Nanobody variants against a bacterial GNAT family N-acetyltransferase

The starting design was a 112-residue nanobody that sat across two patches of its target, a bacterial GNAT family N-acetyltransferase. All structures and effects described here were computed, and none was confirmed by experiment.

Target sequence: MLSVTRLHTDRLIGTSLSAEDFDDLCNMHQEPRVMATLGGLRSAEQTQRFLRENLDHWEKYGYGIWVFRDQTAKRFVGRGGLRNVTLGDKNEVEVVYAVMAEFWNKGVATEIATVSLKVAFERVGMENIVAFTLPTNWPSRRVMEKVGLRYERDIDHAGLPHVLYRIKREKYRIA

Starting nanobody: EVQLVESGGGLVQAGGSLRLSCVASGINLDLSILAWYRQPPGNERDWVATIYQTIRRYADSVKGRFTVSRDNAKNTLYLQMNSLEPEDTATYYCWDYFNDIWGQGTLVTVSS

Residues are numbered sequentially along each chain, not by an antibody scheme. One patch was the target's turn from H157 to H162. Binder I33, W47, T50, Y52, I55, W95 and Y97 gathered around it, and binder R57 formed a salt bridge with target D156 nearby. The other patch ran from target T37 to R49. There, binder L31 and F98 lay against the stretch from T37 to G40, while binder N99 and I101 met the polar residues that followed.

The first variant combined I33V and F98N. Binder I33 had rested against target L160, and F98 against target T37, L38 and G39. The predicted interface was worse than that of the starting design. The variant could not be placed with confidence, so its contacts were unknown. Both swaps removed nonpolar surface, and either could have been responsible.

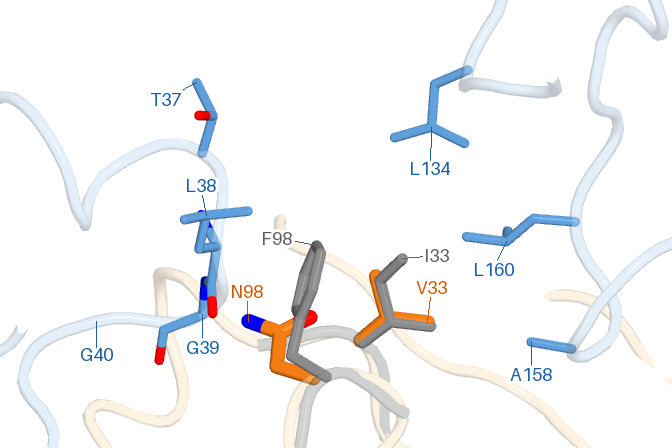
F98N and I33V laid onto the earlier pose, with old side chains in gray, new ones in orange and target residues, including T37, L38, G39 and L160, in blue. These views use one predicted model apiece and draw its polar contacts as dashes; the text goes by what most predictions agree on, which may be fewer bonds.

I33F alone put an aromatic ring in place of the branched side chain that touched target L160. Its predicted affinity trailed that of the starting design. No reliable pose emerged, but a rigid ring may have been too bulky for the space beside the turn.

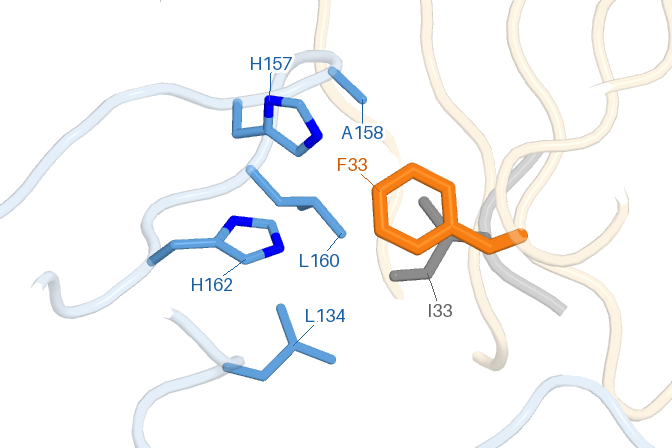
I33F beside target L134, A158 and L160.

L31T and Y97Q came next. Binder L31 had covered target G39 and G40, and Y97 had lain against target H157 and A158, hydrogen bonding to the histidine. The resulting binder was predicted to grip less firmly than the starting design. Its placement was uncertain. Both patches were offered smaller, more polar side chains, and the two effects could not be separated.

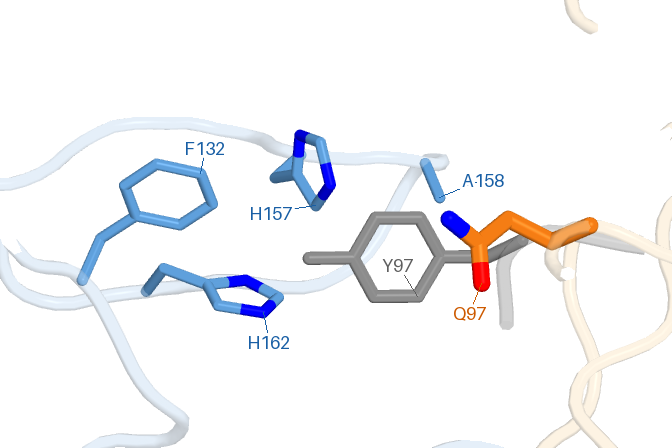
Y97Q with target F132, H157, A158 and H162.

N99Q lengthened a CDR3 amide by one methylene. The asparagine had hydrogen bonded to target R42 and Q46, with a backbone-mediated bond to R49. Predicted binding strength was higher, and this variant became the best design so far. Q99 kept the bond to R49 and packed against Q46, giving up the other hydrogen bonds. Elsewhere, binder G26 gained a backbone hydrogen bond to target Q46, binder E1 met target E45, Y97 switched its hydrogen bond from target H157 to H162, and I55 left target L160. The longer side chain may have let the whole nanobody settle into a better position.

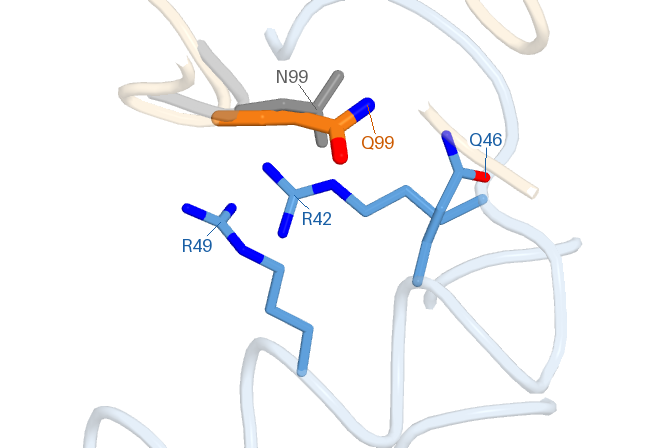
N99Q among target R42, Q46 and R49.

Y52V and R57N were then made together in CDR2. Binder Y52 had leaned on target L134 and L160, while R57 by now only grazed target G159, L160 and P161. The pair was predicted to impair binding severely relative to the N99Q design. No dependable pose was available to explain this, although both swaps shortened side chains that faced the turn.

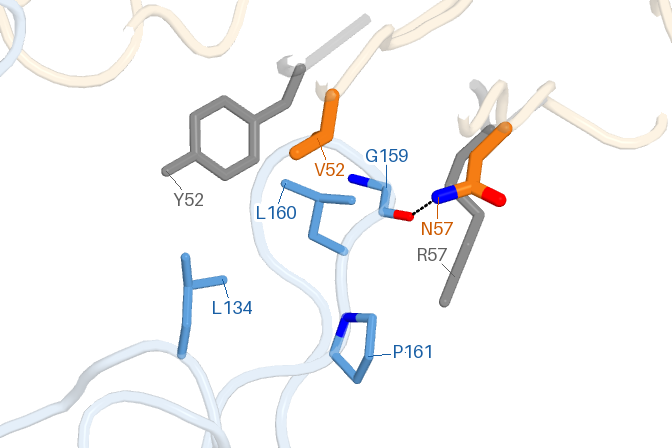
R57N and Y52V near target L134, G159, L160 and P161.

L31F and I101F introduced rings where binder L31 had touched target G39 and G40 and binder I101 had touched target R49. The modelled complex seemed about as tightly bound as before, and the swaps were not kept. F31 retained both glycines and reached target A36, F101 stayed on R49, and binder T50 lost its packing against target G159. Both sites apparently had room for a ring, with no net benefit from the pair.

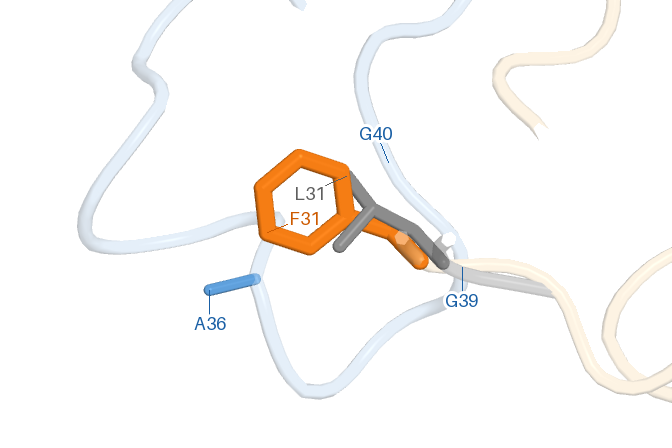
L31F over target A36, G39 and G40.

I33Y placed a tyrosine at the binder position that contacted target L160. The predicted interface was far worse than that of the best design so far, and the pose was unresolved. Together with I33F, this suggested that an aromatic ring did not fit here, with or without a hydroxyl.

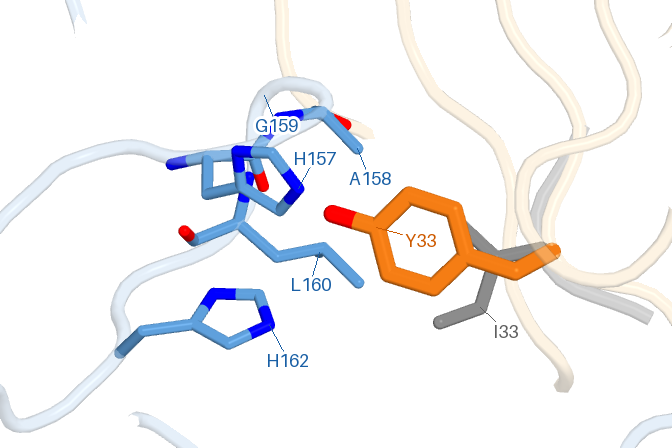
I33Y laid onto the earlier pose, with target H157 through L160 and H162.

T50H replaced a binder threonine that hydrogen bonded to the backbone of target A158 and fitted against A158, G159 and L160. Its expected affinity fell far short of the best design so far. There was no trustworthy pose. Threonine holds its hydroxyl close to the main chain, so the larger imidazole probably could not make the same bond without crowding the turn.

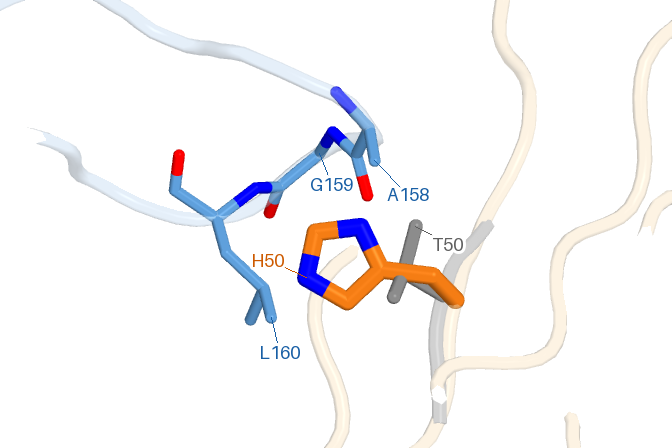
T50H laid onto the earlier pose beside target A158, G159 and L160.

G26S was paired with Y52L. Binder G26 had made a backbone hydrogen bond to target Q46, and Y52 had contacted target L134 and L160. This binder was predicted to grip more firmly, and both swaps were carried forward. S26 kept the backbone bond, while L52 only brushed the two leucines. Binder W47 gained a hydrogen bond to the backbone of target A158, Y97 packed against target H162, and Q99 against target R42. Packing of T50 on G159 and of Y97 on A158 was lost. The benefit may have come from this resettling, since neither new side chain added an obvious contact, and neither could be credited alone.

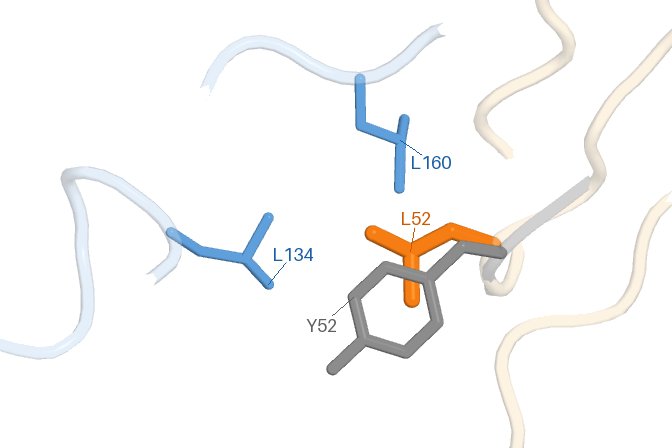
Y52L facing target L134 and L160.

R57W exchanged a flexible, charged binder side chain, lightly touching target G159, L160 and P161, for an indole. Predicted binding strength was far lower than for the best design so far. No pose could be assigned reliably, and the arginine's sparse contacts did not explain so large a drop. Its charge or flexibility may have mattered, or the ring may have been too large.

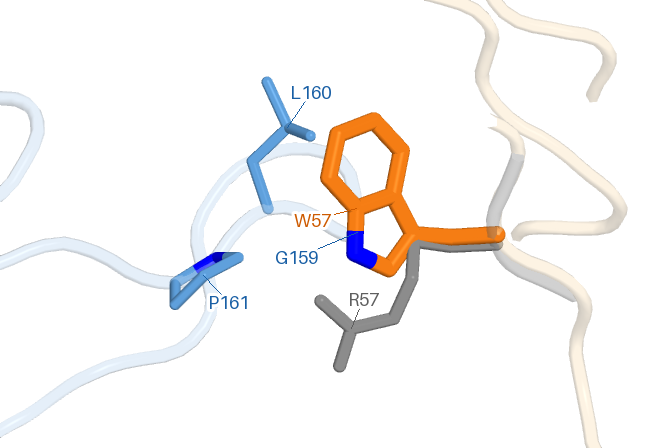
R57W next to target G159, L160 and P161.

N28H and L31I both altered CDR1, where N28 had skimmed target G39 and L31 had covered G39 and G40. The pair was predicted to impair binding greatly. H28 reached G40, I31 retained only G39, and binder Q99 gained a hydrogen bond to target Q46. Isoleucine branches closer to the backbone than leucine and may have fitted the glycines less well, but the histidine could equally have been the cause.

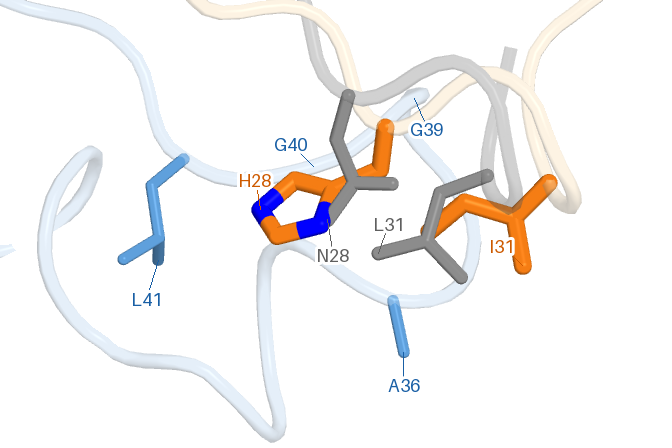
L31I and N28H along target A36, G39, G40 and L41.

S32G was combined with I101Y. Binder S32 had been in marginal contact with target G39, and I101 had rested on target R49. The modelled complex seemed more tightly bound, and this became the best design so far. G32 remained marginal and Y101 stayed against R49. That arginine gained a hydrogen bond from binder Q99 and lost a backbone-mediated one with binder D100. A tyrosine ring can lie along an arginine, and glycine may have eased the CDR1 conformation, but neither swap was tested alone.

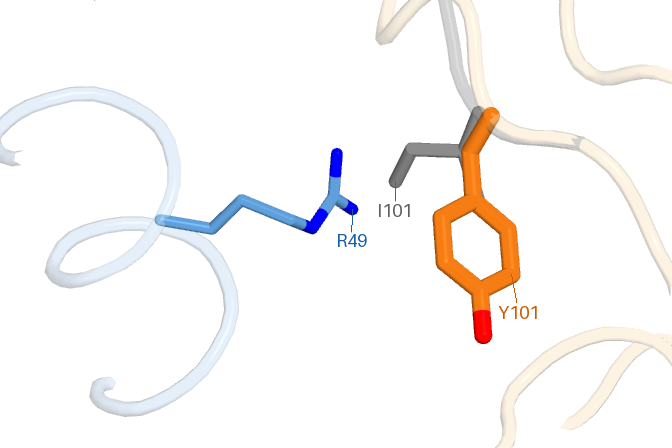
I101Y against target R49.

S26T and G32D revisited two of the retained positions. Binder S26 had held the backbone hydrogen bond to target Q46, and G32 had just reached target G39. The predicted interface was worse than that of the best design so far. T26 lost the bond and only grazed target G39, L41 and Q46, while D32 pressed against G39. Binder I27 picked up target L41 and S43, but Q99 lost its hydrogen bond to R49. The added packing apparently did not make up for the lost polar contacts.

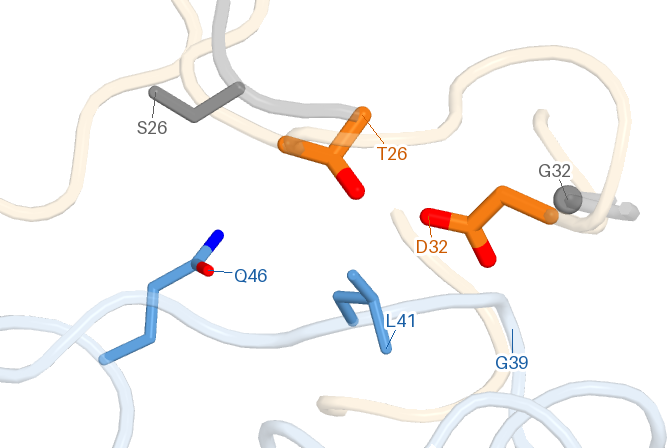
S26T and G32D with target G39, L41 and Q46.

I33M and W95Y changed two binder residues at the turn, which had touched target L160 and A158 respectively. Predicted affinity lagged far behind the best design so far. M33 contacted both A158 and L160, but Y95 scarcely reached A158. Binder Y97 gained packing on A158 and F98 a backbone hydrogen bond to target R42. However, W47 lost its hydrogen bond and packing with A158, and S26 its bond to Q46. Either swap could have shifted the nanobody away from these anchors.

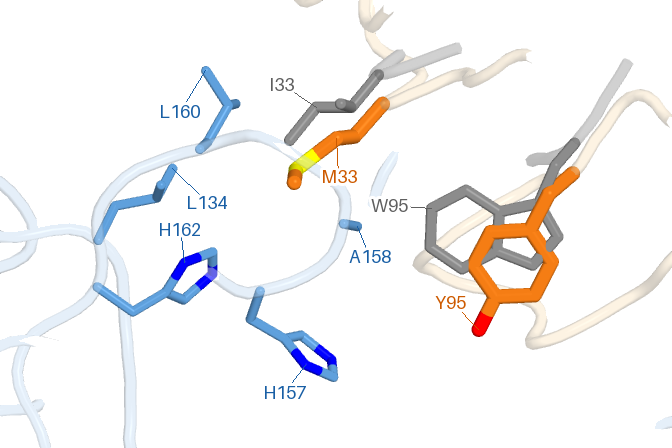
I33M and W95Y around target H157, A158 and L160.

R57E reversed the charge of a binder residue then resting on target G159. It came with Y97L, at a tyrosine that lay against target H157 and H162 and hydrogen bonded to H162. This binder was predicted to grip far less firmly, and its position on the target was uncertain. Leucine could not supply the tyrosine's hydrogen bond, and glutamate might have been repelled by target D156, so either swap was a plausible cause.

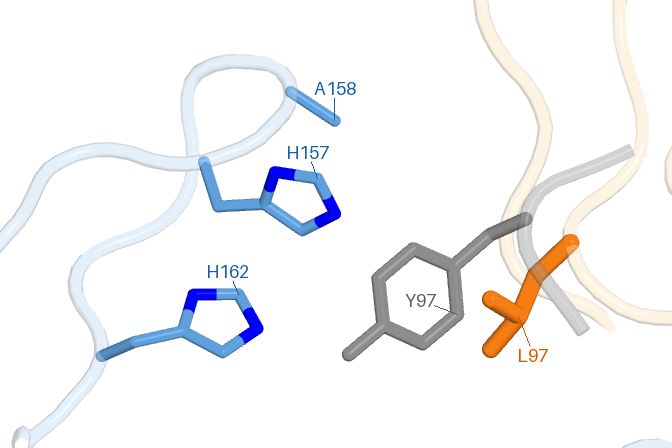
Y97L laid onto the earlier pose, near target H157, A158 and H162.

S26Y and L31R put larger side chains at the binder positions that had bonded to target Q46 and covered target G39 and G40. Predicted binding strength was far lower than for the best design so far. Y26 packed against Q46 without the backbone bond, and R31 still lay on both glycines. Binder V2 met target E45, while Q99 lost its hydrogen bond to R49. The same bonds had disappeared with S26T and G32D, which suggested that they mattered, though a charge against the glycines may also have been costly.

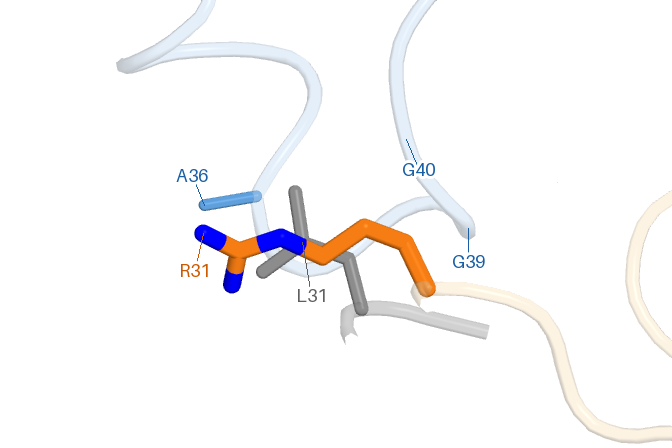
L31R beside target A36, G39 and G40.

Y97F and F98I altered adjacent CDR3 residues. Y97 had contacted target H157 and H162, hydrogen bonding to the latter, and F98 had spanned target T37, L38 and G39. The pair was predicted to impair binding severely, and no convincing pose was found. Losing the hydroxyl at 97, the flat ring at 98, or both could have accounted for it.

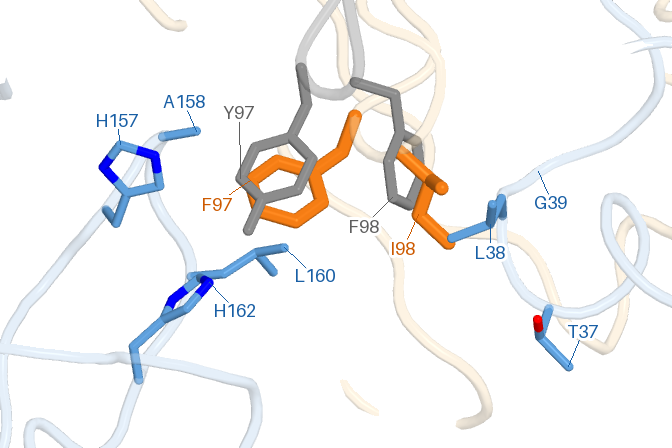
F98I and Y97F with target T37, L38, G39, H157 and H162.

The best design overall was the one reached with S32G and I101Y, which also carried N99Q, G26S and Y52L. It was predicted to bind far better than the starting design, with moderate confidence in the modelled interface.

Final nanobody: EVQLVESGGGLVQAGGSLRLSCVASSINLDLGILAWYRQPPGNERDWVATILQTIRRYADSVKGRFTVSRDNAKNTLYLQMNSLEPEDTATYYCWDYFQDYWGQGTLVTVSS

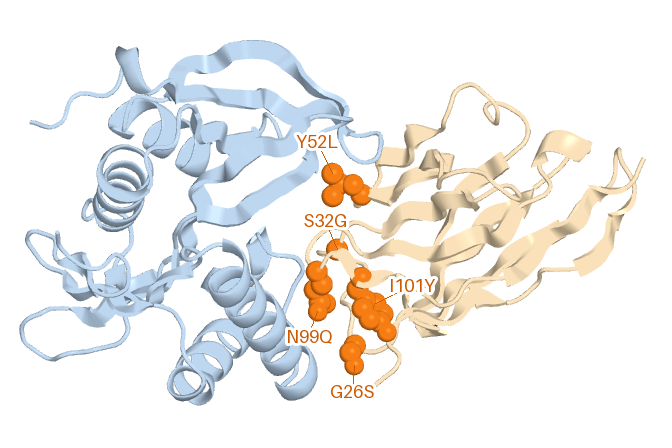
The whole final complex, with the target in pale blue, the binder in pale orange and side chains that differ from the start as orange spheres.

At the target's H157 to H162 turn, the predictions favored a close-fitting, largely nonpolar surface with well-placed hydrogen bonds. Binder I33 and L52 met L160, W95 met A158, W47 and T50 bonded to the A158 backbone, and R57 lay on G159. Y97 offered a ring and a hydroxyl to the histidines. The clearest things to avoid, each tested alone, were aromatic rings at 33, histidine at 50 and tryptophan at 57. Every variant that replaced Y97 or F98 also fared worse, though always with a second swap present.

On the other patch, the predictions favored nonpolar cover for target T37 to G40 from binder L31 and F98, with phenylalanine apparently tolerated at 31. Target R42, Q46 and R49 were best served by glutamine at binder position 99, the only improvement traced to a single swap. Serine at 26, glycine at 32 and tyrosine at 101 were favored as members of pairs. Variants with threonine or tyrosine at 26 lost the backbone bond to Q46, and new packing elsewhere did not rescue their predicted binding.